# Designing a minibinder for holo-[acyl-carrier-protein] synthase

This site on holo-[acyl-carrier-protein] synthase from a Nitrospirota bacterium mixes greasy and charged chemistry. Its helices present phenylalanines and isoleucines alongside acidic and basic side chains, so a binder has to cover nonpolar surface while accommodating charges of both signs. The binder here is a helical protein of 63 residues. All structures and outcomes come from comparing computed models of the complex, and none is measured.

Target sequence: MILGVGVDIVSNQRIEEAVQTFDAFLERIYTKDEIAYCYKRAKPYPSLAARFAAKEAMIKAIPSCEAIPMTEIEVVVEDNGQPSIQPGKTLKEELDKAGATAVHLSISHEKSYSVAYIVIEKTG

Starting binder: NEGETEEEREKRRQILFFVKLAVEQDKSDARALHFILRFLGDPSPAAAAYIRAELRRRRRARQ

In silico complex, binder last:
Amino acid sequence: MILGVGVDIVSNQRIEEAVQTFDAFLERIYTKDEIAYCYKRAKPYPSLAARFAAKEAMIKAIPSCEAIPMTEIEVVVEDNGQPSIQPGKTLKEELDKAGATAVHLSISHEKSYSVAYIVIEKTG
Amino acid sequence: NEGETEEEREKRRQILFFVKLAVEQDKSDARALHFILRFLGDPSPAAAAYIRAELRRRRRARQ
Repeated sequence: MILGVGVDIVSNQRIEEAVQTFDAFLERIYTKDEIAYCYKRAKPYPSLAARFAAKEAMIKAIPSCEAIPMTEIEVVVEDNGQPSIQPGKTLKEELDKAGATAVHLSISHEKSYSVAYIVIEKTG
Repeated sequence: NEGETEEEREKRRQILFFVKLAVEQDKSDARALHFILRFLGDPSPAAAAYIRAELRRRRRARQ
């Protein structure tokens, strides 16, 4: 059974502008591991925008997560290259309260935009 | 708010986030407003009025 879905699209350039405008933007939104992953790339902003989109999509899929720091909604890349959500402690508690059994993430990006899609399941 | 769409909630959350950063980092209201409207892609007078009100409210709270 689908508990919730969320989708978000983010401009890569607007993320770049946020990073350049606000010293604290990166550490308020992203974990250290996410920052490290994104900055290994020649162009980090599509990867940063995709993660921003994933965090926004997560909140849309389960609105009770709106109050949780966005660093709790961590995107990790598995050995096979698949992105997934590694929930922080508070996010995991919210997912458990909602009865969530799986969180699915898909990311796509181009030169200008990044999109993320979240599906949350519960075992029915 | 009960009548608020997903898009409206997202915009409100992003406005409040960037207003907080702008005040913390001493960005002028004009610079903050310009950035936030561009970030949202929403140049509407309603969005501008809301952002100005939130900037004013948060600066007052920090005095």

Each variant is made from the best design so far and compared with it. Residues belong to the binder unless identified as the target's.

1. K27→R changes a loop lysine that lies against target F22 and hydrogen bonds to the backbone of target T21. The edit is predicted to be deleterious. The variant cannot be placed reliably on the target, so contacts offer no explanation, though keeping the positive charge is apparently not enough.

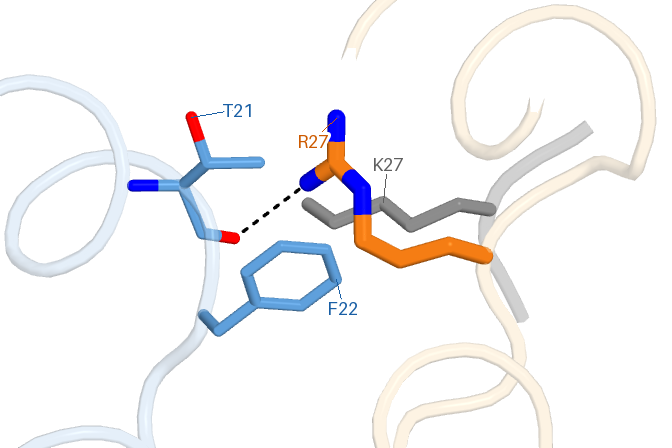
K27→R beside target T21 and F22, with the old side chain in gray, the new one in orange and target residues in blue. These views use one predicted model apiece and draw its polar contacts as dashes; the text follows the consensus of the predictions, so the two can differ.

2. L21→E/Q25→L/R38→Q alters both contacting helices. L21 rests on target F22, F25 and R28, Q25 hydrogen bonds to the backbone of target D23 and A24, and R38 pairs with target E17. The modelled interaction gets weaker, and no dependable binding geometry emerges. A carboxylate among aromatic rings is plausibly costly, but lost polar contacts could also matter.

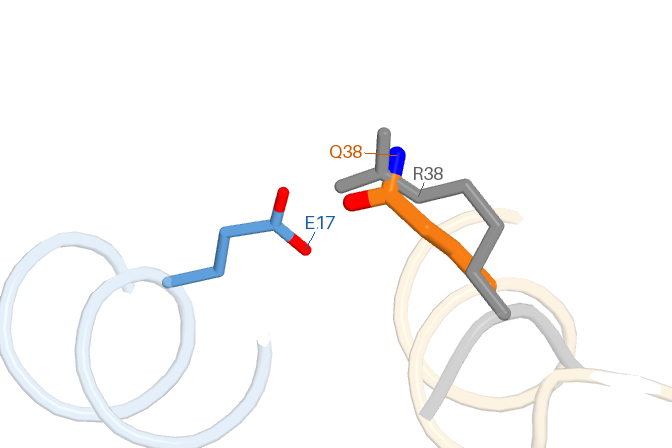
R38→Q near target E17, with the variant overlaid on the earlier design's pose.

3. R38→S, on its own, shortens the second-helix arginine that forms a salt bridge with target E17 and a backbone hydrogen bond with target R14. This is computed to be unfavorable. The binder's position becomes uncertain, suggesting that the starting interface depends on the arginine side chain.

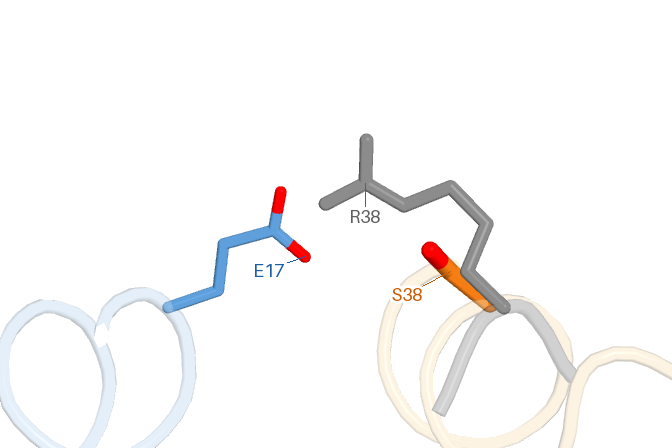
R38→S next to target E17.

4. E6→A/Q14→I/F17→I falls within the first helix. E6 grazes target K60, Q14 hydrogen bonds to target E56, and F17 lies across target F25, R28 and I29. The modelled interaction gets much stronger, and all three edits are carried forward. I14 now packs against target F52, I17 keeps the contact with target I29, and A6 has no steady partner. L21 also gains target A24. Better nonpolar fit along the helix is a likely reason, though no single edit can be credited.

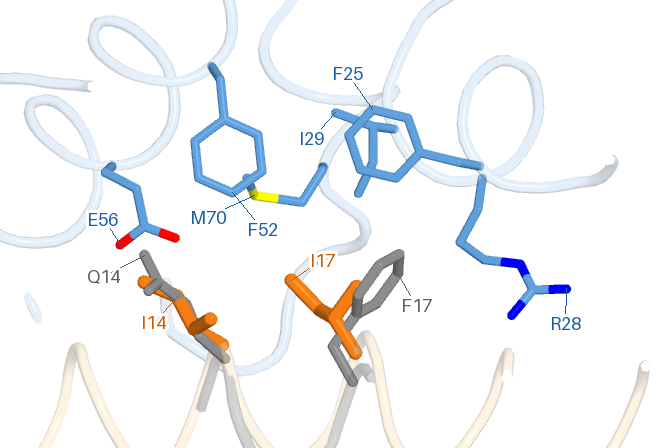
F17→I and Q14→I among target F25, R28, I29, F52, E56 and M70.

5. In R9→V/R38→K/F39→Y, the outgoing R9 brushes target E66, R38 pairs with target E17, and F39 nestles against target R14, I15 and F52. The combination is predicted to be strongly deleterious. K38 keeps the salt bridge and V9 stays marginal, but Y39 loses target I15 and F52, and R13 loses a salt bridge to target E66. The tyrosine hydroxyl may be poorly suited to this nonpolar patch.

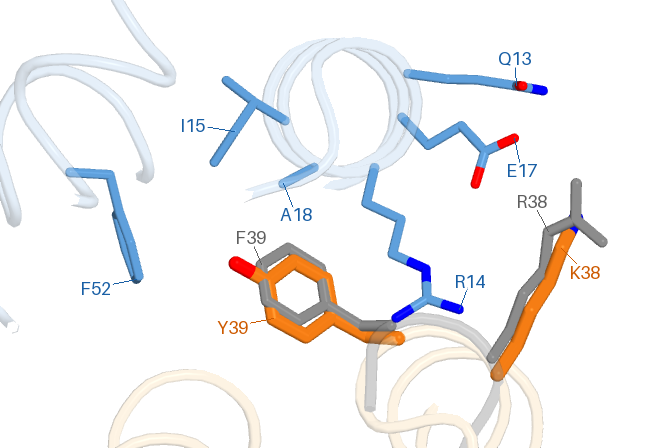
F39→Y and R38→K with target R14, I15, E17 and F52.

6. R12→V/I14→P/L21→V replaces an arginine paired with target E66, the isoleucine on target F52, and the leucine spanning target F22, A24, F25 and R28. The result is computed to be highly unfavorable, with no trustworthy placement of the binder. Proline probably disturbs the helix, since it lacks a backbone amide hydrogen, and the valines may give up useful contacts as well.

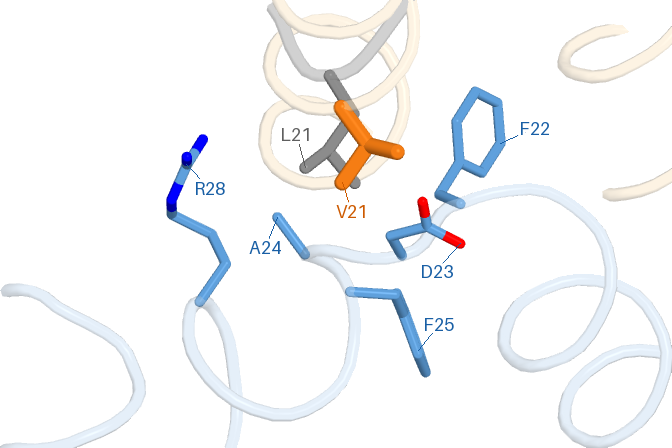
L21→V, superimposed on the earlier design's pose, with target F22, D23, A24, F25 and R28.

7. E10→D/I17→A/E24→D shortens three side chains. E10 and E24 form salt bridges with target K60 and R28 respectively, while I17 touches target I29. The modelled interaction gets much weaker, and the arrangement of the complex is unresolved. Because the charges are unchanged, lost reach or lost packing is a reasonable suspect.

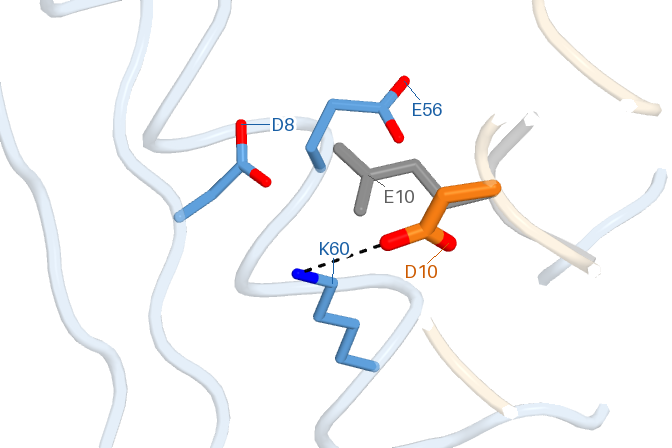
E10→D near target D8, E56 and K60.

8. K20→D reverses the charge of a first-helix residue that only skims target R28. The edit is predicted to be beneficial and joins the best design so far. D20 makes just as little contact, so packing does not explain the gain. The likely cause is electrostatic: an acid near the target arginine replaces repulsion with attraction, even without a close salt bridge.

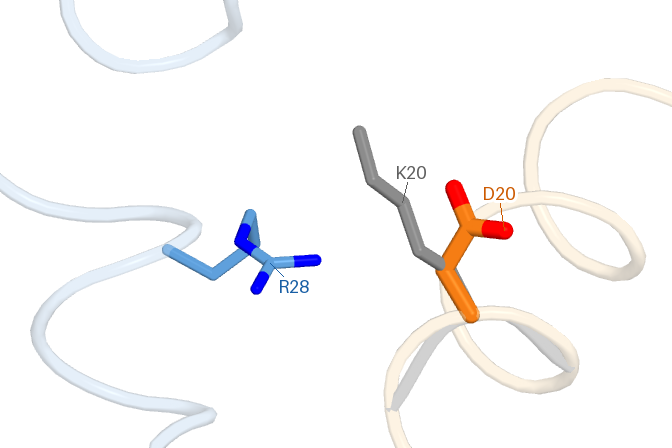
K20→D beside target R28.

9. I17→T/Q25→T/F39→Y puts hydroxyl groups at three positions. I17 meets target I29, Q25 engages target F22, D23 and A24, and F39 covers target R14, I15 and F52. Together the edits are computed to be very unfavorable. Both threonines hardly reach their partners, and the hydrogen bonds of Q25 disappear. Y39 retains only target R14, against which R38 no longer packs. The damage appears to be spread across the interface.

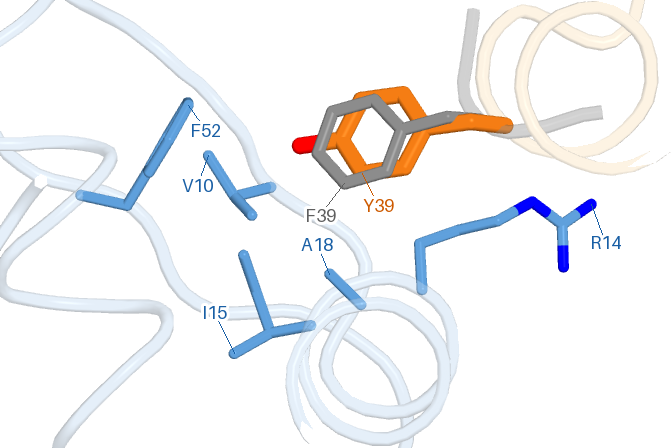
F39→Y among target V10, R14, I15, A18 and F52.

10. F39→R changes only the ring that sits on target R14, I15 and F52. The modelled interaction gets far weaker. R39 touches target R14 alone, and R38 loses its packing there. This single edit suggests that position 39 needs to cover the nonpolar patch, and a positive charge beside the target arginine probably adds to the penalty.

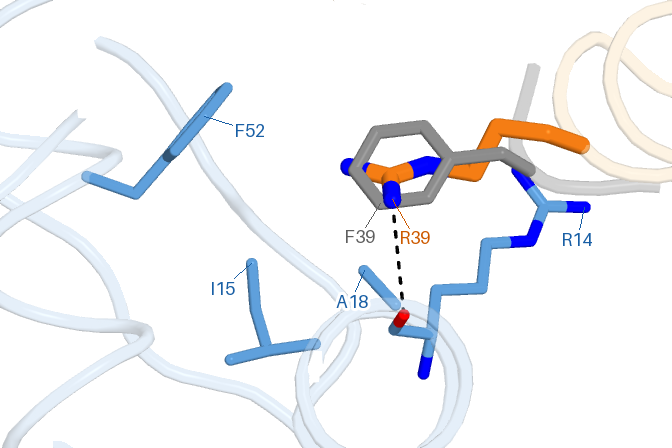
F39→R with target R14, I15, A18 and F52.

11. E10→R/I14→Q/I17→F reverses a charge and restores two starting residues. E10 pairs with target K60 but lies close to target D8 and E56, while the isoleucines contact target F52 and I29. The variant is predicted to be deleterious. R10 pairs with target D8 but now faces the like charge of target K60. Q14 and F17 recover their original contacts, and L21 loses target A24. The result is consistent with a preference for the isoleucine pair, although the effect of R10 cannot be separated.

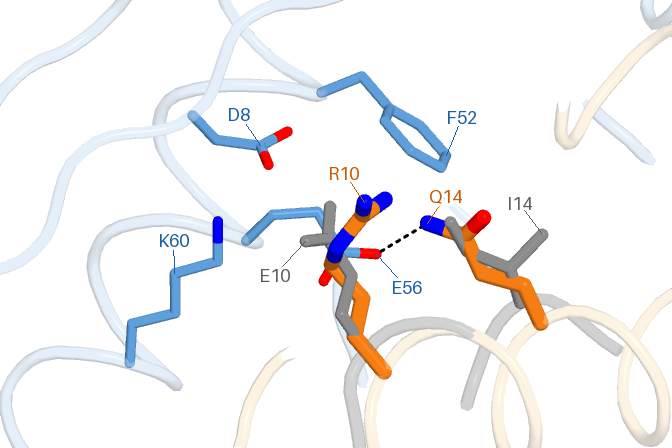
E10→R and I14→Q near target D8, F52, E56 and K60.

12. R12→L/R13→E/F18→L affects two arginines paired with target E66, of which R13 also reaches target E56 and I59, and a ring lying on target A18, F22 and F25. A strongly deleterious effect is predicted, and the binder finds no well-defined position. E13 plausibly repels the target's glutamates, while leucine may fill the aromatic patch less completely.

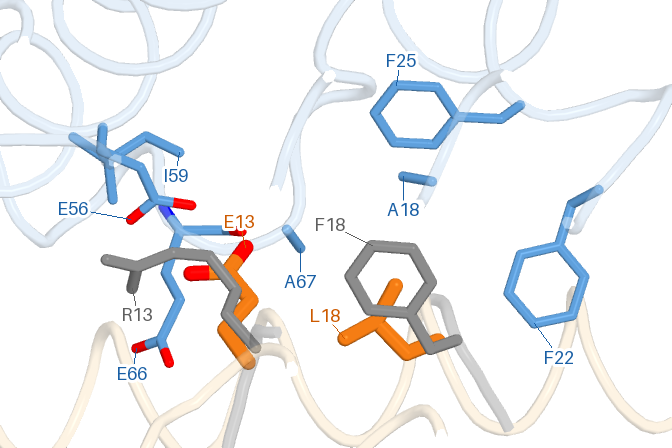
R13→E and F18→L, placed on the earlier design's pose, with target A18, F22, F25, E56, I59 and E66.

13. R38→S returns, now in a binder carrying A6, I14, I17 and D20. Here R38 pairs with target E17 and packs against the like-charged target R14. The edit is predicted to be neutral and is not retained. S38 keeps only the backbone hydrogen bond to target R14. The contrast with variant 3 suggests that the improved first helix makes this salt bridge dispensable.

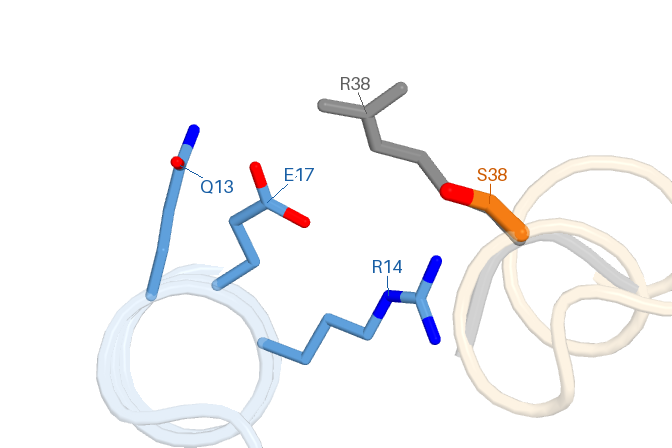
R38→S beside target Q13, R14 and E17.

14. I14→R/E24→W/R38→Q exchanges the isoleucine on target F52 and the residues that form salt bridges with target R28 and E17. This set is computed to be strongly unfavorable, leaving no reliable picture of the contacts. Since position 38 tolerates serine in this design, suspicion falls more on the charge at position 14 or the bulky, uncharged ring at position 24.

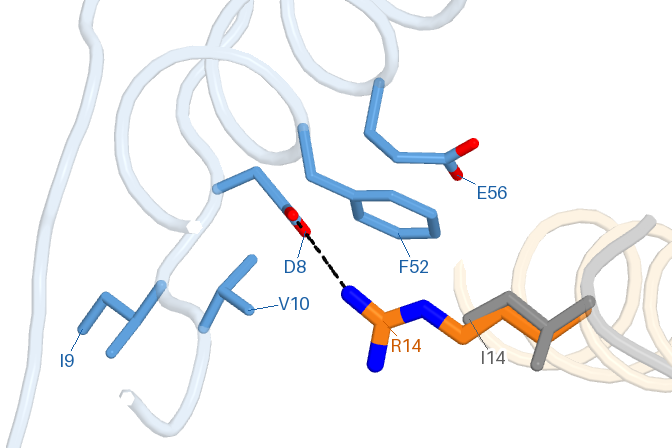
I14→R among target D8, I9, V10, F52 and E56.

15. R9→G/I17→Y/F39→D replaces the arginine resting on target E66, the isoleucine on target I29, and the ring on target R14, I15 and F52. The modelled interaction becomes much weaker, and the docking is uncertain. Aspartate seems a poor match for the nonpolar patch, in line with the other edits at position 39. Glycine may also loosen the helix, and tyrosine may crowd its neighbors.

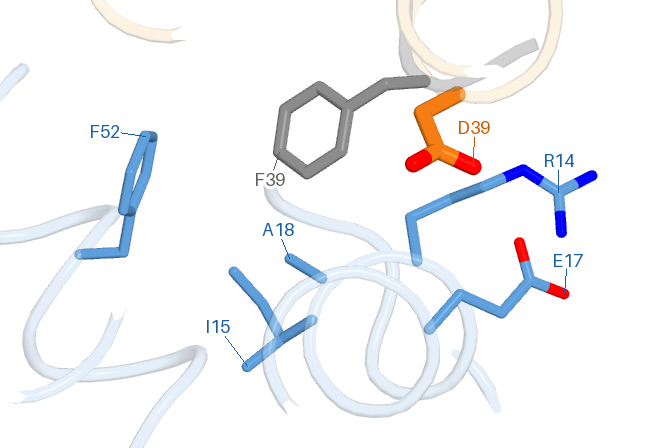
F39→D, overlaid on the earlier design's pose, with target R14, I15, E17, A18 and F52.

16. R13→E/I14→L/F35→S involves both contacting helices. R13 pairs with target E56 and E66, I14 touches target F52, and F35 spreads over target E17, A18, T21 and F22. The variant is predicted to be highly deleterious, and no credible complex forms. Charge reversal and loss of the ring are both plausible causes, so little can be concluded about leucine at position 14.

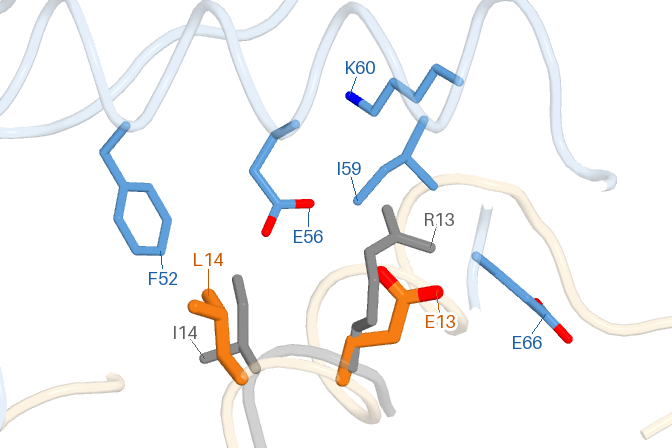
R13→E and I14→L near target F52, E56, I59, K60 and E66.

17. In E2→P/E10→S/A53→S, only E10 starts with steady target contacts, pairing with target K60 while sitting near the acidic target D8 and E56. E2 is in a loop and A53 in the third helix. The edits are computed to be favorable, and all are kept. S10 hydrogen bonds to target E56 and still touches target K60. A6 now meets that lysine too, and R9 bonds to the backbone of target I59, although R13 loses its salt bridge to target E56. Relief of repulsion between acids is a likely reason, but P2 and S53, still without steady contacts, could contribute indirectly.

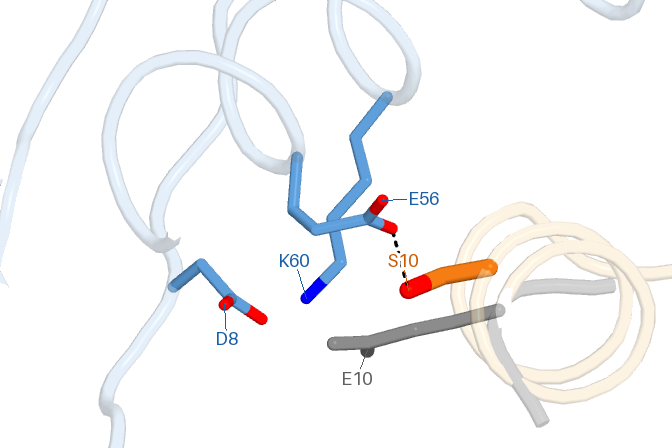
E10→S with target D8, E56 and K60.

18. R38→S is applied to this updated binder, where the arginine again pairs with target E17 and leans on target R14. The modelled interaction is essentially unchanged, so R38 stays. S38 keeps the backbone hydrogen bond and adds a further hydrogen bond to target R14. That bond and the removal of a like charge may offset the lost salt bridge.

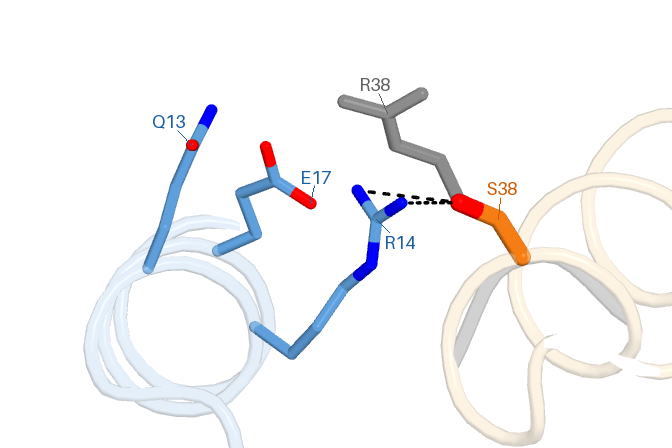
R38→S near target Q13, R14 and E17.

The best design overall is variant 17, which carries E2→P/E6→A/E10→S/Q14→I/F17→I/K20→D/A53→S. Its interface is modelled with confidence, and its predicted interaction is much stronger than that of the starting binder.

Final binder: NPGETAEERSKRRIILIFVDLAVEQDKSDARALHFILRFLGDPSPAAAAYIRSELRRRRRARQ

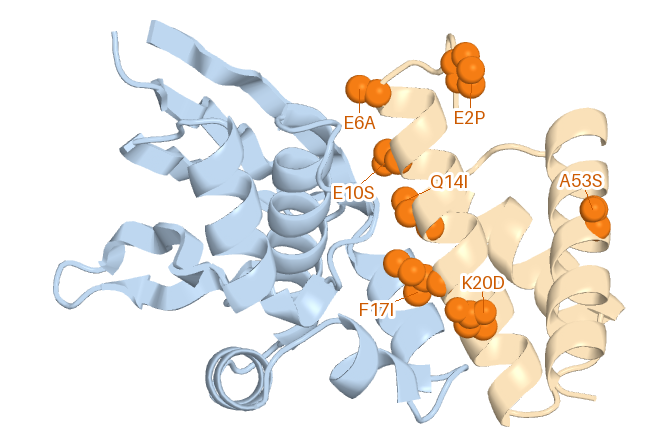
The whole final complex, with the target in pale blue, the binder in pale orange and side chains that differ from the start as orange spheres.

For this target, the predictions favor a nonpolar face built from two helices. On the first, I14 meets target F52, I17 meets target I29, and F18 and L21 cover target F22 and F25. On the second, F35 lies over target A18 and F22, and F39 reaches target I15 and F52. The case for phenylalanine at 39 is the clearest, because arginine alone is very costly there and every variant with tyrosine or aspartate also fares badly. Evidence for the other nonpolar positions comes from combined edits.

Around this face, the models favor side chains suited to the local charge: arginines at 12 and 13 near target E66, acids at 20 and 24 near target R28, and a small, neutral polar residue at 10 between target E56 and K60. Q25 and K27 supply hydrogen bonds to the target backbone, while position 38 accepts arginine or serine once the first helix is improved. The predictions argue against charged or hydroxyl-bearing residues in the nonpolar face, shortening several contacting side chains at once, an acid at 13, arginine at 27 and proline within the first helix.